User: The site on cytochrome c-551 mixes acidic and basic side chains with a few hydrophobic ones, across helices and loops. How does an antibody Fv match those charges while also covering the nonpolar surface?

The target sequence is: MKSLSLLIAVGATVFSMSSMAAPDEDAAMKLAKDSGCTKCHSVDKTKKGPAYQKTAAKFKGKADAESKIYDSLTKPHKVKFEDGTEEEHKLVKSKDEAQIRNLVQWILAQ

The starting Fv is: VH: EVQLVESGAEVKKPGSSVKVSCKASGGTLRYAVLTWVRQAPGQGLEWVGGFRIKRGTANYAQKFQGRVTITADESTSTAYMELTSLTSEDTAVYYCARLEFLEDDSNNPWGQGTLVTVSS VL: DIQLTQSPSSLSASVGDRVTITCQASQDIIKWLNWYQQKPGKAPNLLIYDADNLHTGVPSRFRGSGSGTDFTFTISSLQPEDIATYYCQQYSLKIQTFGQGTRLEIK

Backbone model:
């Protein structure tokens, strides 16, 4: 039986870490800045909002991670800060779903 | 909080090269663009090029393409700008500066400037 | 490459005057434009970032406005210490450009 020739294909699938397209970081950074996200968020330090590294860690392994971040960027909602004040969360300034999902992937990659 | 300290003044002959250093301290440079700007005596500011810290890539103004190389050494937090084939028109103060793209209000710190004098 | 054209190249004004400097970009740069003050013998200092935001610690008489290609820098009441050259700067992740500068003198 030469079904072990599928080991070559299985071996390729074991090393399929190259099969996922990385997000376009420049586009994501530009959209985040253009949308005002960087007024409250940084990659590695919590400001008014959590660091993106903390957001990525919070959603690690969760099946609904992408949809929850997408909704946070596109659906009106309020956020409460540590001093008890509330503000409307800023929404991304793009209607292009691919650009928005690229930003979501970039946030999750942090 | 980030401070930029440049190397000392240089006197060079035409046709030679100069390498100016810029050491950063007091902060993270992860998403910064390290920027080189020069100013000839009595003239305005002129962008020479920049180095993207996280990407490890440089971009240069078209005027300097082929004569300038910008590099960085993350282990020492130091960037370098080398300019070759010097002429008297390259006499200027060379500033390094840090531009934070993702930070909303940074002071965009500047080095103290390095005077490069090119004379025959 | 993007060009920035400042107007005027130089001006004189009296203490207390309103001063206006413009910067025009050769293409749309959104709001990615900073204003710097440079005094003789010193490195430039940031005054306004991203077109209309006052840098921390900068006096409120300084103001920026505009987007796209047309940007304005204003000093509402000129002070003696405002003698300097002022530059607009466009930036992106890859490319930066400075305007040619505006020299401001008192009187």
């Amino acid at each position: 039986m030469k079904s072990l020739s599928l080991l070559i294909a299985v071996g390729a699938t074991v090393f399929s870490m190259s099969s996922m397209a990385a997000p376009d970081e420049d586009a994501a950074m530009k959209l985040a800045k253009d949308s005002g996200c960087t007024k409250c968020h940084s990659v590695d330090k919590t400001k008014k909002g959590p660091a993106y590294q903390k957001t990525a860690a919070k959603f690690k392994g969760k099946a609904d991670a992408e949809s929850k971040i997408y909704d946070s960027l596109t659906k009106p909602h309020k956020v409460k800060f540590e001093d008890g004040t509330e503000e409307e969360h800023k929404l991304v300034k793009s209607k292009d779903e691919a650009q928005i999902r690229n930003l979501v992937q970039w946030i999750l990659a942090q | 909080e980030v401070q930029l300290v440049e190397s000392g003044a240089e006197v060079k002959k035409p046709g030679s090269s100069v390498k100016v250093s810029c050491k950063a301290s007091g902060g993270t440079l992860r998403y910064a663009v390290l920027t080189w700007v020069r100013q000839a005596p009595g003239q305005g500011l002129e962008w020479v090029g920049g180095f993207r810290i996280k990407r490890g890539t440089a971009n240069y103004a078209q005027k300097f393409q082929g004569r300038v190389t910008i590099t960085a050494d993350e282990s020492t937090s130091t960037a370098y700008m080398e300019l070759t084939s010097l002429t008297s028109e390259d006499t200027a103060v060379y500033y390094c500066a840090r531009l934070e793209f993702l930070e909303d209000d940074s002071n965009n710190p500047w080095g103290q400037g390095t005077l490069v004098t090119v004379s025959s | 490459d993007i060009q920035l054209t400042q107007s005027p190249s130089s001006l004189s004004a009296s203490v207390g005057d309103r001063v206006t400097i413009t910067c025009q970009a050769s293409q749309d740069i959104i709001k990615w434009l900073n204003w710097y003050q440079q005094k003789p013998g010193k490195a430039p200092n940031l005054l306004i970032y991203d077109a209309d935001n006052l840098h921390t610690g900068v006096p409120s008489r300084f103001r920026g406005s505009g987007s796209g290609t047309d940007f304005t820098f204003t000093i509402s009441s000129l002070q003696p210490e405002d003698i300097a050259t002022y530059y607009c700067q466009q930036y992106s992740l890859k490319i930066q450009t400075f305007g040619q500068g505006t020299r401001l003198e008192i009187k």

Reply: Each change has to be judged against its neighbors, and the best design so far serves as the reference. All structures and outcomes here come from computed complexes, not measurements. Numbering is sequential along each chain; residues marked VH or VL are the binder's, and unmarked ones are the target's.

User: Does the candidate with VH R55H/VL I30D gain or lose affinity?

Reply: It is predicted to lose a great deal. VH Arg55 in CDR-H2 forms a salt bridge with Asp26, which a shorter, mostly neutral histidine is unlikely to keep. VL Ile30 in CDR-L1 only grazes Lys30 and Asp34. The candidate has no reliable pose, and either change could be responsible.

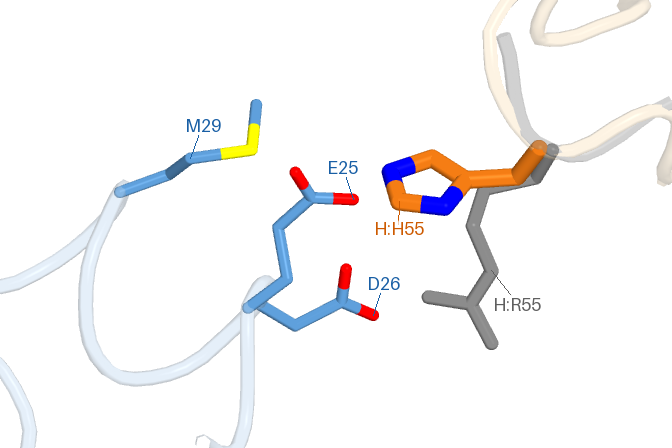
VH R55H is overlaid on the reference pose near Glu25, Asp26 and Met29, with the old side chain gray, the new one orange and target residues blue. In every panel, a dashed line is a polar contact in that particular model; the text counts only contacts that most of the models share.

User: Does VH Y31R/VL D50R bind more or less avidly?

Reply: Far less avidly, by prediction, with no settled pose. VH Tyr31 in CDR-H1 rests against Met29 and Val43, and VL Asp50 in CDR-L2 pairs with Lys33. The arginines would put charge on a nonpolar patch and like charge beside a lysine, both plausible costs.

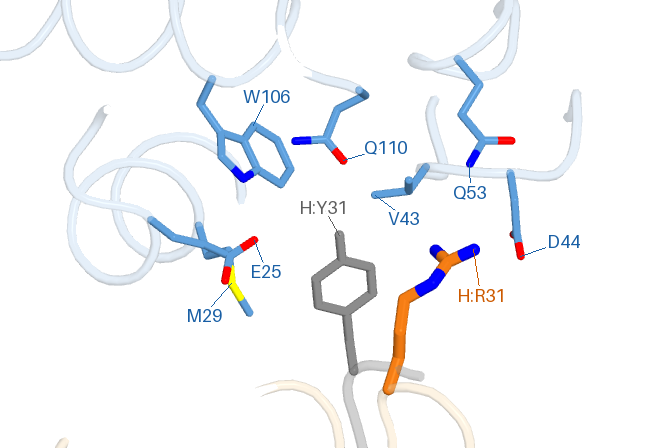
VH Y31R is overlaid on the reference pose near Met29, Val43 and Trp106.

User: Could VH R30D/F101W give a tighter hold?

Reply: No, the modeled hold is much looser. VH Phe101 in CDR-H3 lies against Met29, Lys30 and Lys33, and its backbone hydrogen-bonds to Lys33. Tryptophan may be too bulky there, or VH Asp30 may repel Asp44, which the arginine brushes. Without a credible pose, both explanations stay open.

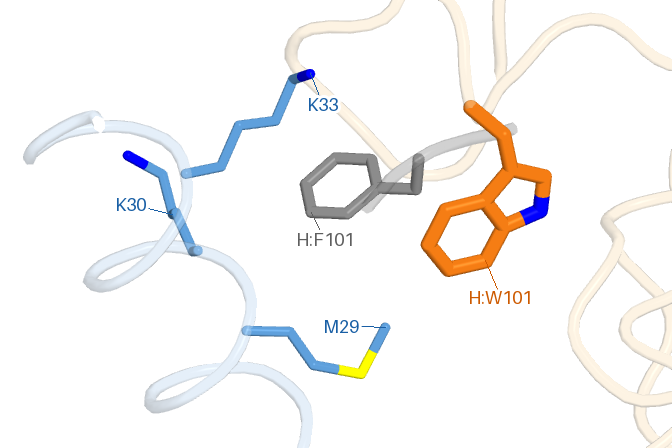
VH F101W is overlaid on the reference pose near Met29, Lys30 and Lys33.

User: Does VH L102I compromise binding?

Reply: Yes, severely, in the prediction. VH Leu102 in CDR-H3 nestles among Met29, Thr38 and Trp106, while the isoleucine candidate finds no dependable pose. The two residues are equal in size, so branching next to the backbone probably spoils the fit.

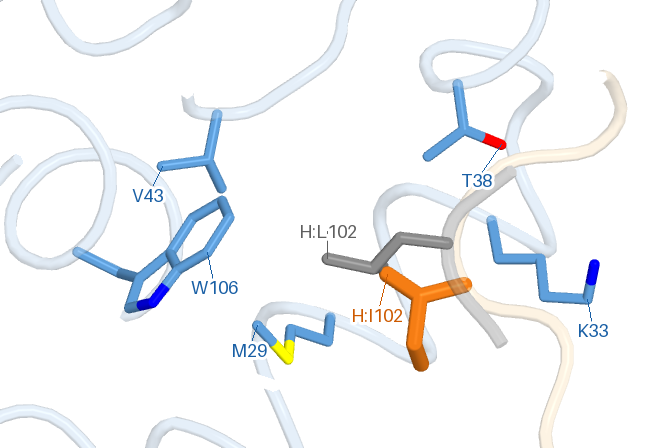
VH L102I is shown with Met29, Thr38 and Trp106.

User: Is VH L102M an improvement?

Reply: No, it is predicted to be on par. Methionine reaches the same three target residues, although a salt bridge from VH Glu103 to Lys47 disappears. Its flexible, unbranched chain seems to adapt where isoleucine cannot. The reference keeps leucine.

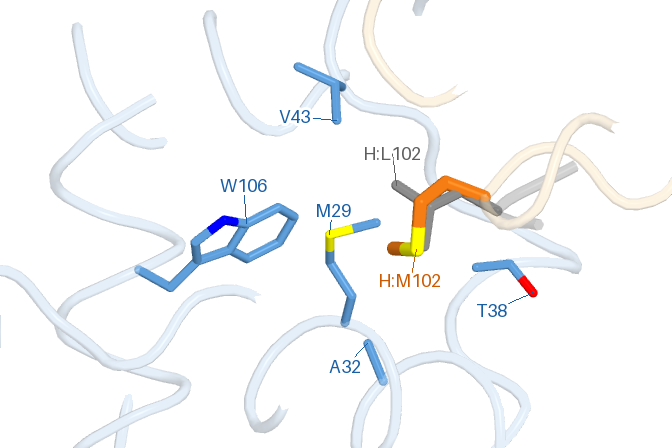
VH L102M is shown with Met29, Thr38 and Trp106.

User: Is VL D50T/Y91L a poorer binder?

Reply: Yes, a far poorer one is predicted, with no trustworthy pose. Both original residues hold Lys33: VL Asp50 by a salt bridge, and VL Tyr91 in CDR-L3 by packing and a hydrogen bond. Removing two polar partners at once may leave that lysine poorly compensated.

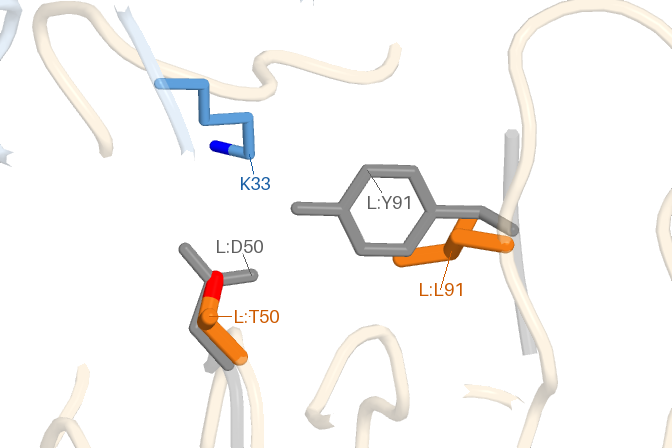
VL D50T/Y91L is overlaid on the reference pose beside Lys33.

User: What happens to affinity with VH D104G/VL L93F?

Reply: Predicted affinity falls sharply. VH Asp104 in CDR-H3 leans on Lys39, and VL Leu93 in CDR-L3 on Asp26 and Met29. Glycine might loosen the loop and phenylalanine might crowd the helix, but no convincing pose emerges to distinguish these possibilities.

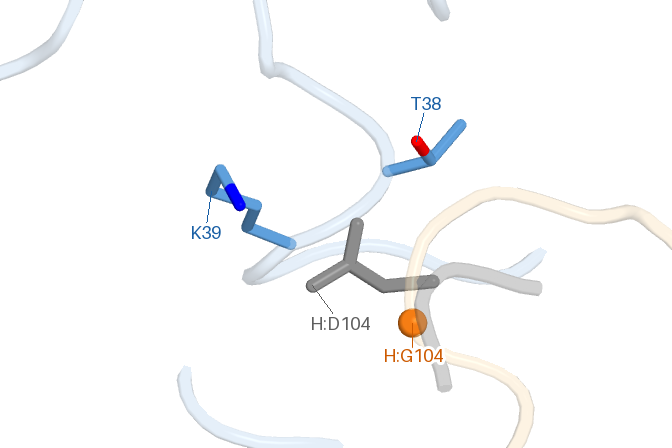
VH D104G is overlaid on the reference pose near Thr38 and Lys39.

User: Does VH L29R bind less or more avidly?

Reply: More avidly, according to the model. VH Leu29 in CDR-H1 has no steady contact, whereas arginine forms a salt bridge with Asp44 in a target loop. VH Tyr31 also gains packing and a hydrogen bond with Glu25. A long cation apparently puts an idle position to use, and this candidate becomes the reference.

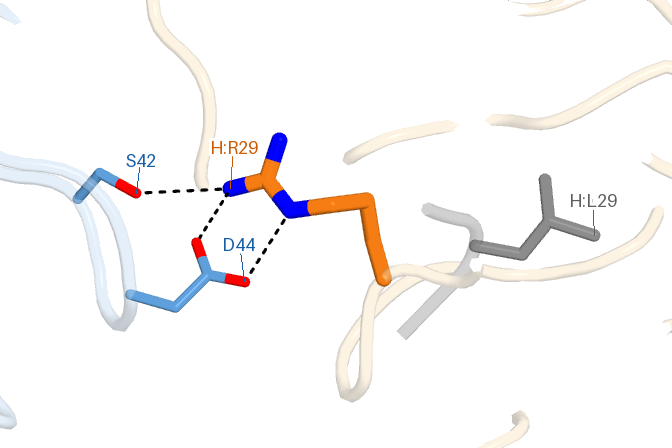
VH L29R is shown with Ser42 and Asp44.

User: Could VH Y31V/E103S tighten the hold?

Reply: No, the computed hold is far looser and the pose uncertain. VH Tyr31 now covers Glu25, Met29, Val43 and Trp106 and hydrogen-bonds to Glu25 and Gln110; valine lacks both its reach and its hydroxyl. VH Glu103 hydrogen-bonds to Ser42 but sits near the like-charged Asp44, so serine could help or hurt. The lost ring is the likelier cause, though it is not isolated.

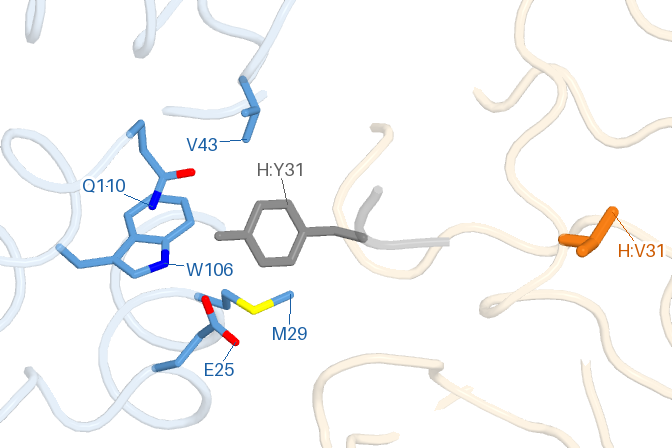
VH Y31V is overlaid on the reference pose near Glu25, Met29, Val43, Trp106 and Gln110.

User: Does VH R30Q/K54Y compromise binding?

Reply: No, it is a predicted improvement. VH Lys54 in CDR-H2 gives up a salt bridge with Glu25, but the tyrosine lies across Glu25, Asp26 and Met29 and hydrogen-bonds to Asp26. VH Tyr31 adds a hydrogen bond to Trp106. VH Arg30 touches the target only lightly, and glutamine makes no lasting contact. Broader packing may explain the gain, and both changes enter the reference.

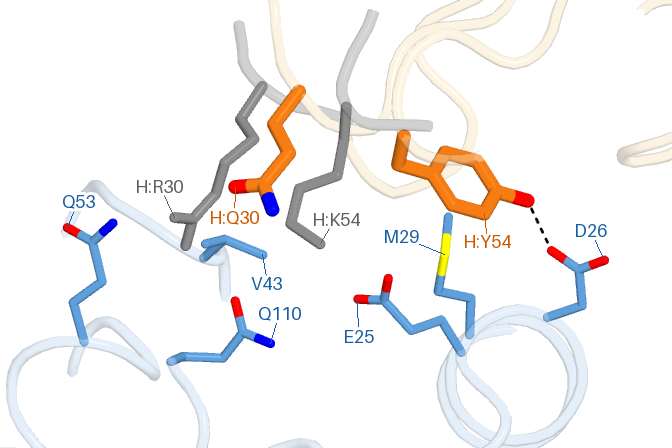
VH R30Q/K54Y is shown with Glu25, Asp26, Met29 and Val43.

User: Is VH R55Y an improvement?

Reply: No, the prediction is a large step backward, with no reliable pose. This change alone removes the salt bridge from VH Arg55 to Asp26. Together with the histidine candidate, it suggests that the position needs a long, positively charged side chain.

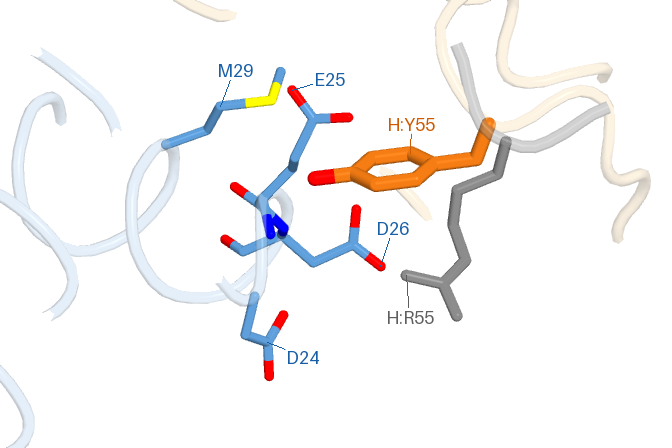
VH R55Y is overlaid on the reference pose near Glu25, Asp26 and Met29.

User: Is VH Q30R/L99F a poorer binder?

Reply: No, it is predicted to be a better one. The restored VH Arg30 now pairs with Glu25, possibly taking over the former role of VH Lys54. VH Asp104 gains a salt bridge with Lys33, plus packing and a hydrogen bond with Thr38. Neither leucine nor phenylalanine at VH position 99 contacts the target steadily, so any contribution is presumably indirect, through the shape of CDR-H3. Both changes carry forward, with the credit unresolved.

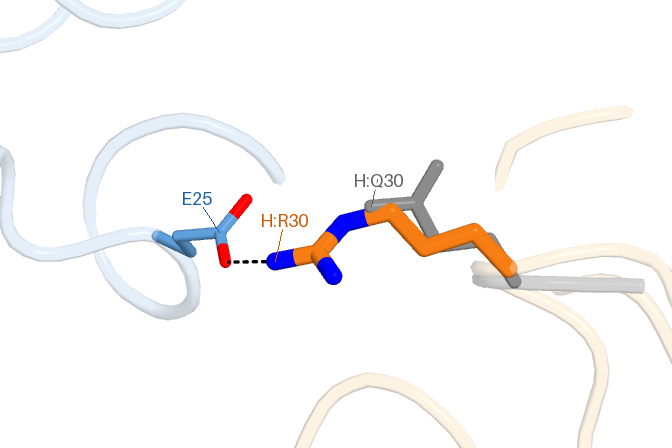
VH Q30R is shown with Glu25.

User: Does VH L102M/VL W32Y gain or lose affinity?

Reply: Neither; modeled affinity is about conserved. Methionine again keeps the leucine's contacts. In CDR-L1, VL Tyr32 packs against Lys33 and hydrogen-bonds to Asp34 as the tryptophan does, adding a bond to the Asp34 backbone. Either polar aromatic seems adequate, and the reference stands.

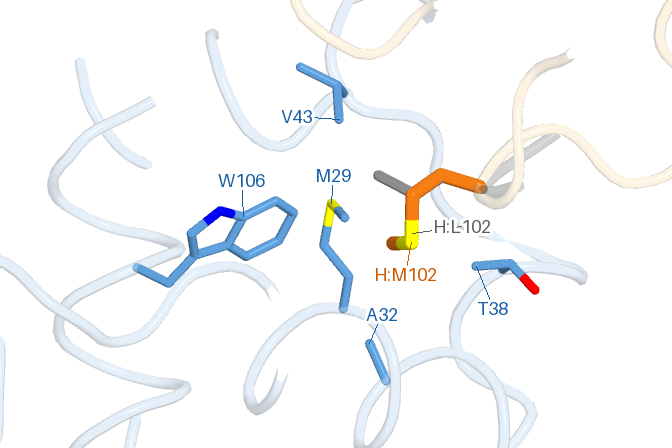
VH L102M is shown with Met29, Thr38, Val43 and Trp106.

User: Does VL Y91D bind more or less avidly?

Reply: About equally avidly, by prediction, so the reference stays. The tyrosine's packing and hydrogen bond with Lys33 vanish, and aspartate makes no steady contact. VL Trp32 loses its bond to Asp34, but it and VL Leu93 settle against Lys30, perhaps compensating. This casts suspicion on VL D50T in the earlier pair, although both the background and the replacement differ.

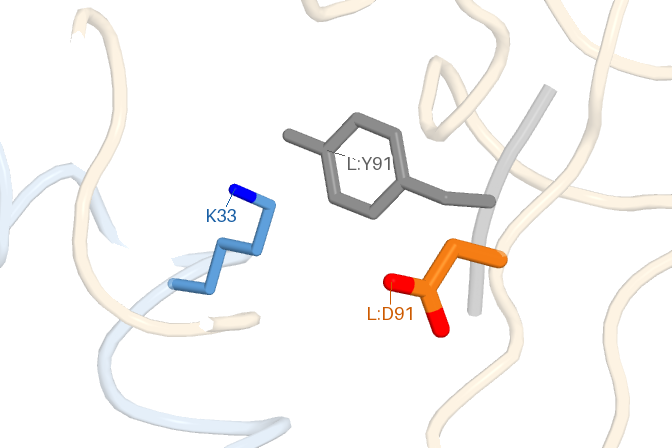
VL Y91D is shown with Lys33.

User: Could VH Y31S/R55Y give a tighter hold?

Reply: No, a much looser hold is predicted. VH Ser31 merely grazes Met29, giving up the tyrosine's broad packing and its bonds to Glu25, Trp106 and Gln110. VH Tyr55 packs on Glu25 and Met29 and hydrogen-bonds to Glu25, but the Asp26 salt bridge is gone, and VH Tyr54 loses hold of both acids. VL Trp32 gains packing on Asp34, evidently too little. Since VH R55Y is damaging alone, the serine's share is unclear.

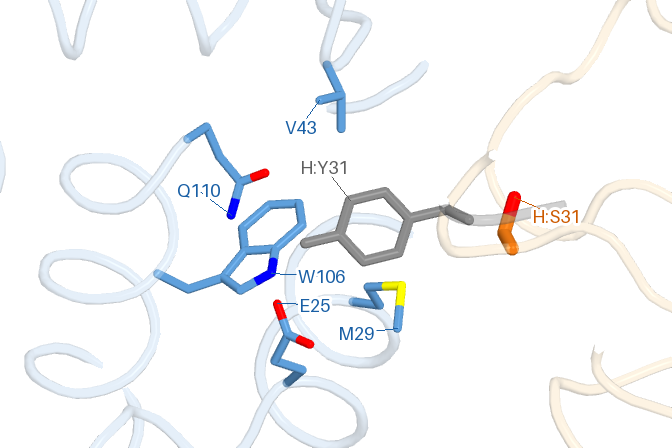
VH Y31S is shown with Glu25, Met29, Val43, Trp106 and Gln110.

User: Which design is best overall?

Reply: The one carrying VH L29R/K54Y/L99F, with VH Arg30 restored and VL unchanged. It is predicted to bind far better than the start, with a confidently modeled interface.

Its sequence is: VH: EVQLVESGAEVKKPGSSVKVSCKASGGTRRYAVLTWVRQAPGQGLEWVGGFRIYRGTANYAQKFQGRVTITADESTSTAYMELTSLTSEDTAVYYCARFEFLEDDSNNPWGQGTLVTVSS VL: DIQLTQSPSSLSASVGDRVTITCQASQDIIKWLNWYQQKPGKAPNLLIYDADNLHTGVPSRFRGSGSGTDFTFTISSLQPEDIATYYCQQYSLKIQTFGQGTRLEIK

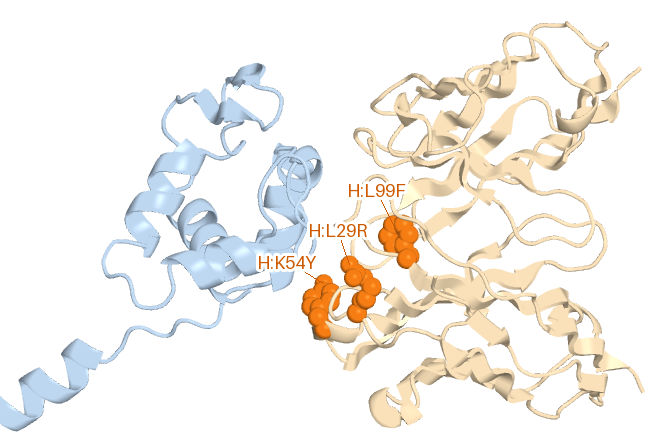
The final complex shows the target in pale blue, the binder in pale orange and side chains differing from the start as orange spheres.

User: What does this target want from a binder?

Reply: The predictions favor a hydrophobic center ringed by matching charges. Around Met29, they favor VH Tyr31, Tyr54 and Phe101, with VL Leu93 alongside and leucine or methionine at VH position 102. Arginines meet the acids: VH Arg29 pairs with Asp44, VH Arg30 with Glu25, and VH Arg52 and Arg55 with Asp26. Lys33 takes carboxylates from VL Asp50 and VH Asp104, plus an aromatic at VL position 32, while VL Tyr91 appears more replaceable.

The clearest things to avoid are isoleucine at VH position 102 and tyrosine in place of VH Arg55. Replacing VH Tyr31 or VL Asp50 also looks unfavorable, though that evidence comes only from paired changes.